Substitutions in a helical minibinder against a Cupriavidus acyloxyacyl hydrolase

The chemical problem at this site is how to lay a helix across β-strands that present mostly aromatic and aliphatic side chains, with a glutamate and a histidine among them. A binder has to cover the nonpolar surface while accommodating those polar groups. The target is an acyloxyacyl hydrolase from Cupriavidus, possibly a single domain of it, and the binder has 93 residues.

Target sequence: MQLGYGFDDSHHVQKAEVAMLWDSGFAWGNPQGWQVDLQWEVNVAHWRSTSDNNPNNLWEFGASPVVRVAWWRHTWVPFVELSVGPRLLTGTRTSDDHVISSAFQFSEYAGIGLTVGKNRNFTAGYRFQHLSNAGIKEPNPGTTFHVIYLRYHF

Starting binder: EREREREREIAAKLLIYWVLLRLLDFFVLKKIKKLFEEAGGDGAEEEYARLKARIFYEFRDKFVDILFPDATPEEREEIYRTMDKMIRAYLAQ

A model of the two together, with the target as the first chain:
């Protein structure tokens, strides 16, 4: 279970996000050292515009593969994560200043994080995430989030 | 059963390649594209497109050498065919 908060200051958009991640079963490297693995992510987010110019709210739904590179030597596990995946929005406008034209978007992100706890149950992280319609329809200004999140593994 | 598991592992590595290819474009190549646009001229866009294609194919070759060292000739040919489809689809955007 993952809870996140994201913001795009240039386009006046914030989002709150819930995600689920689980291991694909594919991992390579040293389980007591450097390891690369593939995870699956599904997410739901609520976007809120903070613009003064006719603001609107949207929902985001997505699914992505996530590539993780992590150092598993200790109970505290630093990692980087990389992902690309589809996102669907419930609208095409967050404000009159920010029109994204397509409900379908591609998400691209890179992030860093740290997993801690005796059972490695807690993760905190940061992602730099970009969504765009990949030029399918104009205007396509894109949306770039700085995302901070907390994750708990049951 | 074993062949399905081998095919799934190959597919997972190809998915990782696709993810890395997209992120390379987003984080690196778009910055380089801006440099070509600032230089101007009628040939700048064509030069950028040529560079992008070269980088993707060179990255493909290194990825295959590192991640598929034990591929049979038949597997290697299929892996290259799949990667080439990915690169062509991406560059057509």
């Amino acid at each position: 279970m993952q809870l996140g908060y994201g913001f795009d200051d240039s386009h006046h958009v914030q989002k709150a996000e819930v995600a689920m991640l689980w291991d694909s079963g594919f991992a390579w490297g040293n389980p007591q050292g450097w390891q690369v693995d593939l995870q699956w992510e599904v997410n739901v987010a609520h976007w809120r515009s903070t613009s003064d110019n006719n603001p609107n709210n949207l929902w985001e739904f997505g699914a992505s593969p996530v590539v993780r590179v992590a150092w598993w030597r200790h109970t505290w596990v630093p990692f980087v994560e990389l992902s690309v995946g589809p996102r669907l929005l419930t609208g095409t406008r967050t404000s009159d200043d920010h029109v994204i034209s397509s409900a379908f978007q591609f998400s691209e992100y890179a992030g860093i994080g740290l997993t801690v706890g005796k059972n490695r149950n807690f993760t905190a992280g940061y992602r730099f995430q970009h969504l765009s319609n990949a030029g399918i329809k104009e205007p396509n200004p894109g949306t770039t989030f700085h995302v901070i999140y907390l994750r708990y593994h049951f | 059963e074993r062949e399905r598991e081998r095919e799934r592992e190959i597919a997972a590595k190809l998915l990782i390649y696709w993810v890395l290819l997209r992120l390379l474009d987003f984080f690196v190549l778009k910055k380089i594209k801006k440099l070509f646009e600032e230089a101007g001229g009628d040939g700048a866009e064509e030069e950028y497109a040529r560079l992008k294609a070269r980088i993707f194919y060179e990255f493909r070759d290194k990825f295959v050498d590192i991640l598929f060292p034990d591929a049979t000739p038949e597997e290697r040919e299929e892996i290259y065919r799949t990667m080439d489809k990915m690169i062509r689809a991406y560059l057509a955007q």

All structures and outcomes here are computed predictions, with no experimental affinity measurement behind them.

The starting design meets the target through helix 1. Its early turns lie against target Phe26 and Trp28, its middle crosses target Pro65, Val67 and Val84, and its later turns reach target Glu108, Phe128 and His130. Each mutant is built from and compared with the reference, meaning the best design so far.

1. If L23F is tested, it should come out behind the reference. Binder Leu23, in helix 1, rests against target Leu82, Val84 and Glu108. With phenylalanine there, the complex cannot be modelled with confidence. The larger, rigid ring may be hard to seat between helix and strands. Leucine stays.

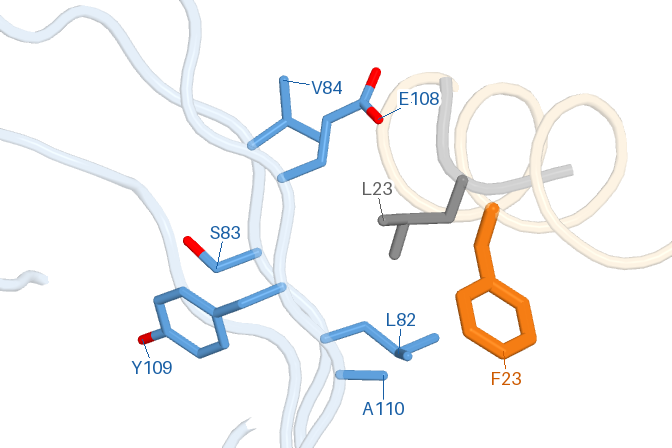
L23F near target Leu82, Val84 and Glu108, with the old side chain in gray, the new one in orange and target residues in blue. These views use one predicted model apiece and draw its polar contacts as dashes; the description keeps to bonds found in a majority of the models.

2. Re: A12F on this binder, the prediction is looser binding. The methyl group of binder Ala12 lies against target Phe26. An aromatic partner might seem attractive for that ring, but the mutant has no reliable bound arrangement. The helix probably passes too close to admit one, and alanine is kept.

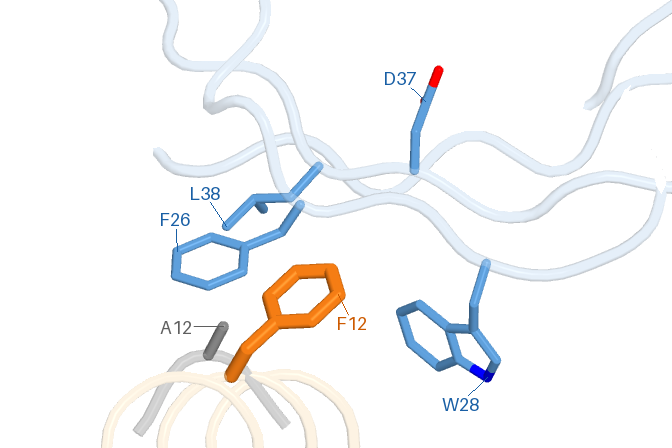
A12F beside target Phe26, Trp28 and Leu38.

3. The V19T mutant is assessed next, and its predicted binding is weaker than that of the reference. Binder Val19 contacts target Val67 and Ser83 from the middle of helix 1. Threonine has nearly the same shape but trades a methyl for a hydroxyl, and its placement on the target is uncertain. The cost of burying a polar group is a plausible cause. Valine remains.

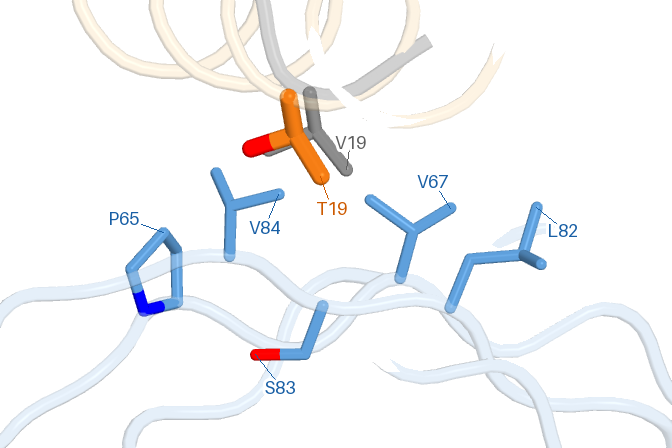
V19T with target Val67, Leu82 and Ser83.

4. The L15F mutant shows poorer predicted binding. Binder Leu15 sits against target Trp40 and Pro65, whereas the phenylalanine version yields no dependable model of the complex. Both residues are hydrophobic, which suggests a problem of size or shape. The substitution is dropped.

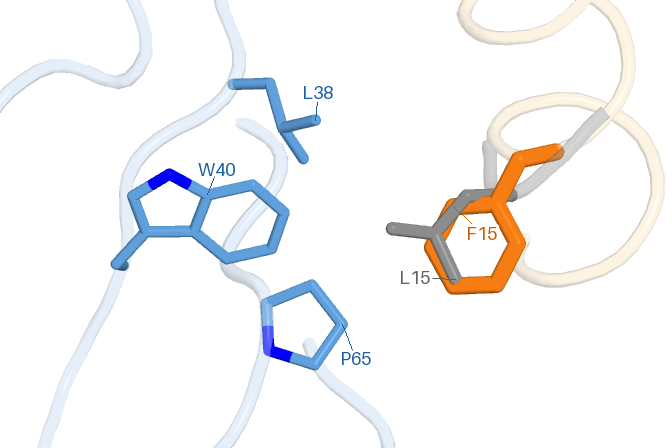
L15F among target Leu38, Trp40 and Pro65.

5. Against the reference, the mutant combining E9R and Y90F loses on predicted affinity. Binder Glu9 touches target Phe26 and hydrogen-bonds to target Trp28, while binder Tyr90, in helix 3, has no lasting target contact. The mutant cannot be placed confidently. Arginine cannot accept a hydrogen bond from an indole as a carboxylate can, but removing the tyrosine hydroxyl could also matter, perhaps through the binder's fold. Neither change is kept.

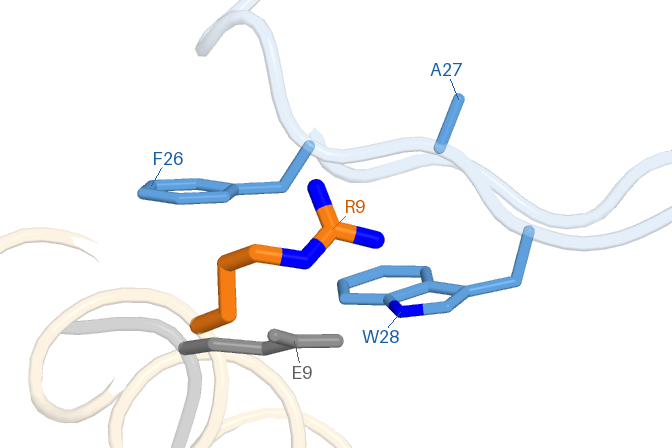
E9R next to target Phe26 and Trp28.

6. If R22H is tested, it should come out ahead of the reference. Binder Arg22 touches target Val84 and forms a salt bridge with target Glu108. Histidine keeps the valine contact and lies against the glutamate, hydrogen-bonding to it. Binder Trp18 also comes to rest on target Val84. A compact ring that combines packing with a hydrogen bond may suit this spot better than a long, flexible cation. This mutant becomes the reference.

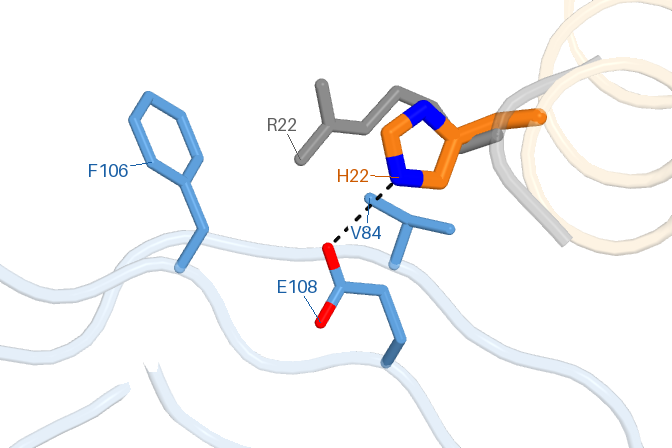
R22H with target Val84, Phe106 and Glu108.

7. Re: L23F, now alongside His22, the binder is expected to hold the target more loosely. Phenylalanine retains the leucine's contacts with target Leu82, Ser83, Val84 and Glu108, and adds target Tyr109. However, binder Val19 shifts from target Ser83 to Leu82, and binder Glu9 loses both its packing and its hydrogen bond with target Trp28. The ring may displace the helix enough to disturb its far end. The reference stands.

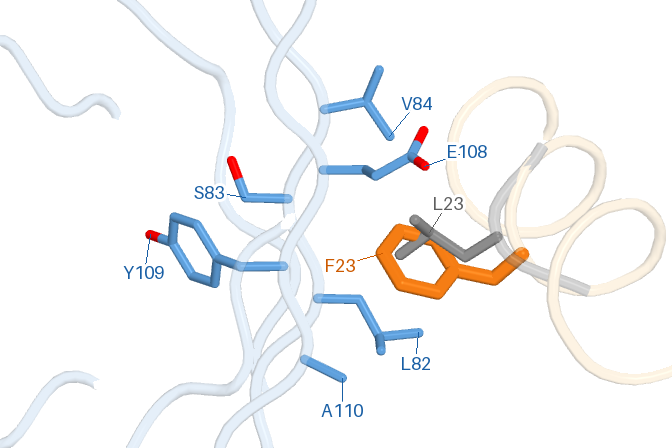
L23F over target Leu82, Ser83, Val84, Glu108 and Tyr109.

8. It is the L67M mutant that is assessed here, and its computed binding is stronger than that of the reference. Binder Leu67, in helix 2, only grazes target Trp28, while methionine settles against it. The unbranched, flexible thioether side chain probably reaches the indole more easily, giving the binder a foothold outside helix 1. Met67 is carried forward.

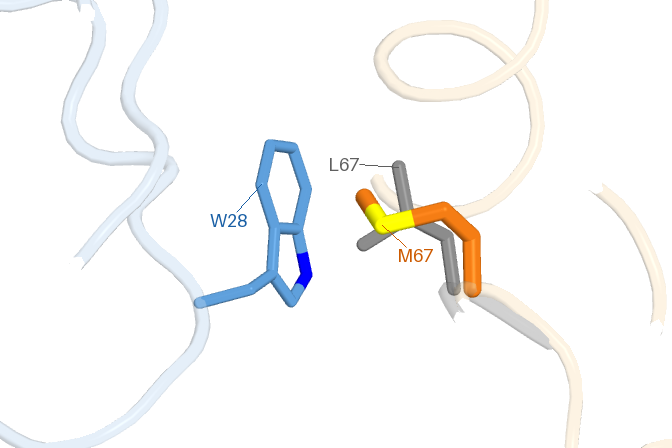
L67M beside target Trp28.

9. The I16V mutant shows better predicted binding. Binder Ile16 contacts target Trp28, Leu38 and Val67. Valine, a carbon shorter, keeps the tryptophan and valine contacts but gives up Leu38. The contacts alone do not explain the gain, although a smaller side chain could let the helix sit more comfortably. Val16 joins the reference.

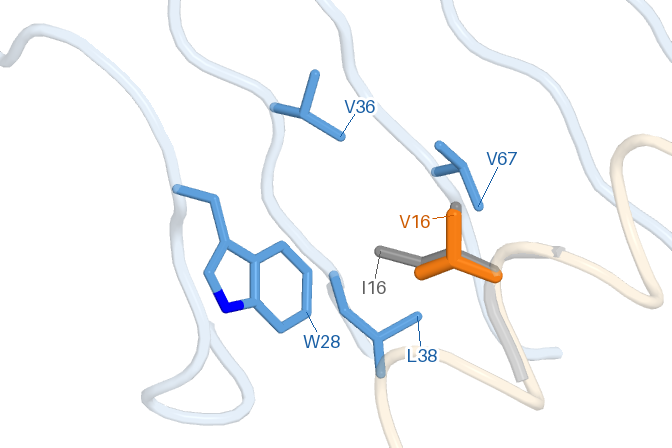
I16V among target Trp28, Leu38 and Val67.

10. Against the reference, the L15I mutant roughly ties on predicted affinity. Binder Leu15 touches target Leu38, Trp40 and Pro65, and isoleucine loses the Trp40 contact. Elsewhere, binder Glu5 and Arg8 meet target Phe26, and binder Val16 reaches target Leu38, which may compensate. The position seems to tolerate a leucine isomer better than an aromatic ring. Leu15 is retained.

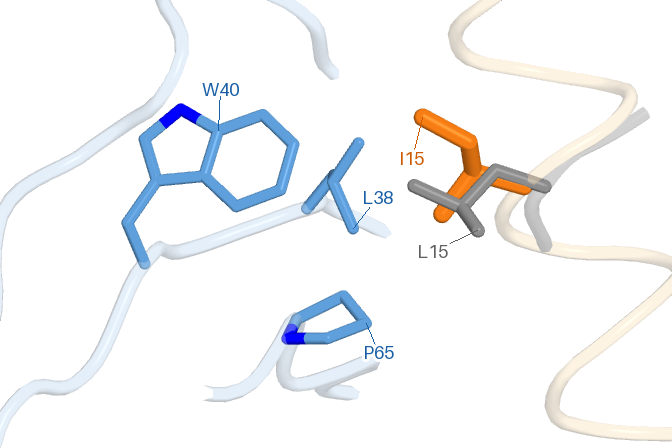
L15I with target Leu38, Trp40 and Pro65.

11. If L23F is tested with His22, Met67 and Val16 in place, it should come out far behind the reference. The ring again adds target Tyr109 to the leucine's contacts, and binder Val19 again moves from target Ser83 to Leu82. This time binder Phe27 loses its contact with Tyr109. The new ring appears to take over its neighbour's partner, and excess bulk would account for the setback in every background tried. It is not adopted.

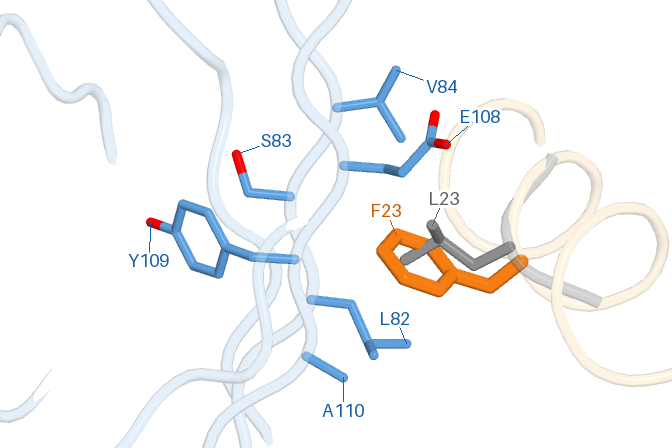
L23F near target Leu82, Ser83, Glu108 and Tyr109.

12. Re: L15I with R88E on this binder, predicted binding is about the same as for the reference. Binder Ile15 again gives up target Trp40, while binder Arg8, Val16 and Val19 pick up target Phe26, Leu38 and Leu82, respectively. Binder position 88, in helix 3, makes no persistent target contact with either charge. Since L15I alone also ties, the charge reversal seems to matter little. Neither is carried forward.

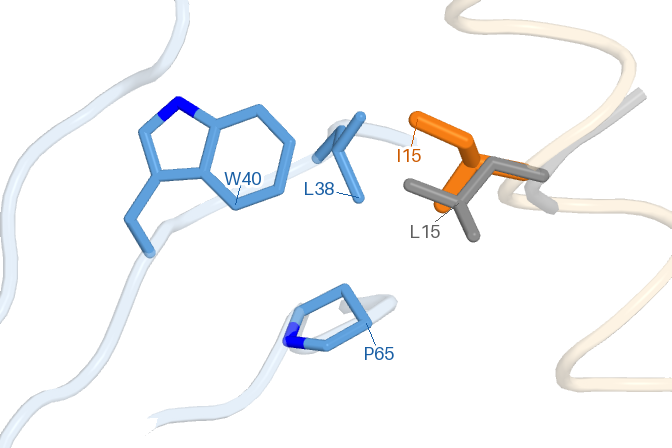
L15I beside target Leu38, Trp40 and Pro65.

13. The E9D mutant is assessed next, and its modelled binding is on par with that of the reference. Aspartate preserves the hydrogen bond from binder position 9 to target Trp28, and its packing moves from target Phe26 to that tryptophan. Binder Arg8 now touches target Phe26, and binder Leu20 touches target Leu82. The carboxylate thus appears more important than the chain length. Glu9 stays.

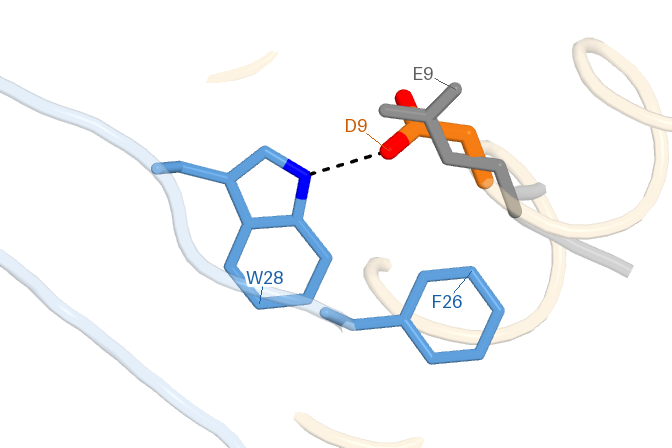
E9D with target Phe26 and Trp28.

14. The L20K mutant shows much poorer predicted binding. Binder Leu20 makes only glancing contact with target Val67 and Leu82, yet lysine leaves the complex without a credible arrangement. A charge beside these nonpolar residues may be costly to desolvate, or the leucine may support the binder's own packing. Light contact evidently does not make a position free to change. Leucine is kept.

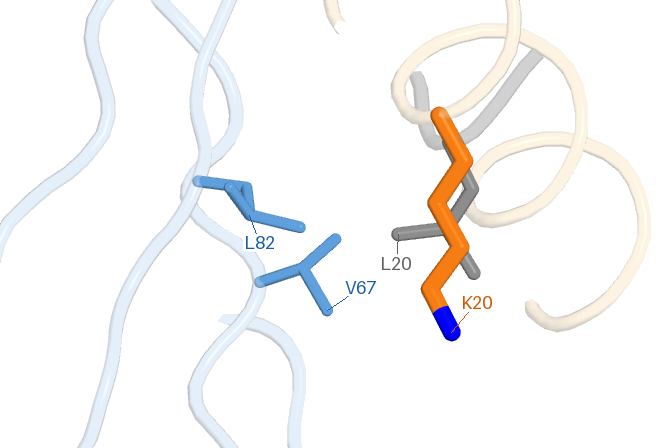
L20K near target Val67 and Leu82.

15. Against the reference, the mutant combining L23S and K31P wins on predicted affinity. Of the leucine's partners, target Leu82, Ser83, Val84 and Glu108, binder Ser23 keeps only Leu82. Binder Val16, Val19 and Phe27 gain target Leu38, Leu82 and Glu108, respectively. Binder His22 loses its packing against Glu108 but keeps the hydrogen bond. Binder position 31 has no stable target contact as lysine or proline. Less bulk at 23 may let its neighbours settle, consistent with the phenylalanine results. Proline could also reshape helix 1, however, so neither substitution can take the credit alone. Both enter the reference.

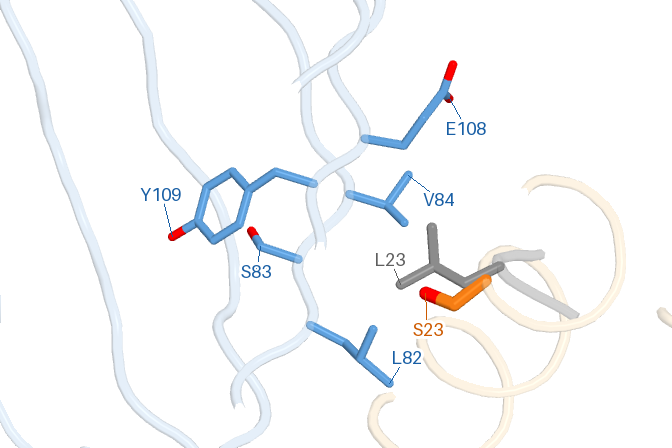
L23S with target Leu82, Ser83, Val84 and Glu108.

16. If A12H is tested, it should come out behind the reference. Binder Ala12 now lies against target Phe26 and Trp28. Histidine keeps Phe26 and reaches target Leu38 and Trp40, but loses Trp28, while binder Leu15 loses its contact with Leu38. As with phenylalanine, a ring seems too large here, reaching new partners at the expense of existing ones. Alanine remains.

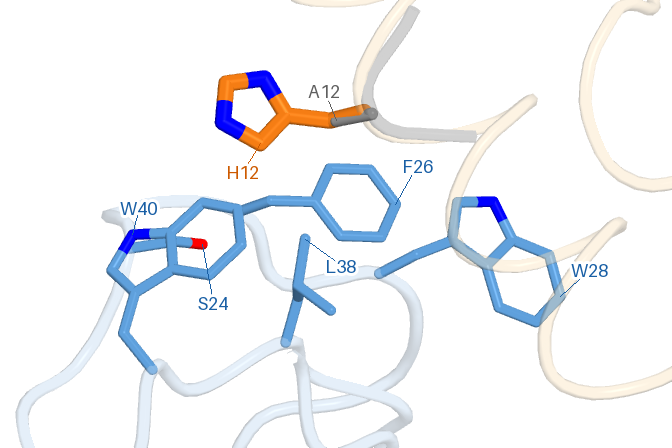
A12H among target Phe26, Trp28, Leu38 and Trp40.

The best design overall is mutant 15, which carries I16V, R22H, L23S, K31P and L67M. It is predicted to bind far better than the starting design, and its interface is modelled with confidence.

Final binder: EREREREREIAAKLLVYWVLLHSLDFFVLKPIKKLFEEAGGDGAEEEYARLKARIFYEFRDKFVDIMFPDATPEEREEIYRTMDKMIRAYLAQ

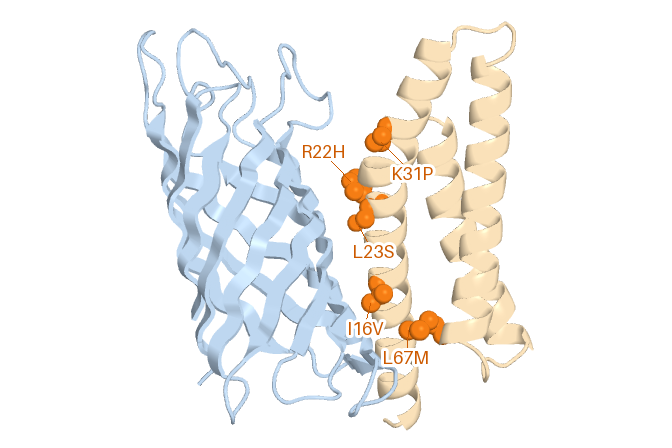
The whole final complex, with the target in pale blue, the binder in pale orange and side chains that differ from the start as orange spheres.

For this target, the predictions favor a helix with small or medium side chains facing the strands. Around target Phe26 and Trp28, they favor a carboxylate at binder position 9, alanine at 12 and methionine at 67, with binder Lys13 also lying against the tryptophan. Across target Leu38, Trp40, Pro65, Val67 and Leu82, they favor aliphatic binder residues: leucine or isoleucine at 15, valine at 16 and 19, and leucine at 20.

Near target Val84, Phe106 and Glu108, the preferred binder residue at 22 is a hydrogen-bonding histidine. Serine at 23 is favored in combination with proline at 31. Binder Trp18 covers target Val84 and Phe106, and binder Phe26 and Phe27 cover the patch spanning target Glu108, Tyr109, Ala110, Phe128 and His130, though these aromatic residues are never varied.

The predictions argue against rings at binder positions 12, 15 and 23, a hydroxyl at 19, a lysine at 20 and, less certainly, an arginine at 9. A side chain that touches more of the target is not necessarily favored, especially when its neighbours lose contacts as a result.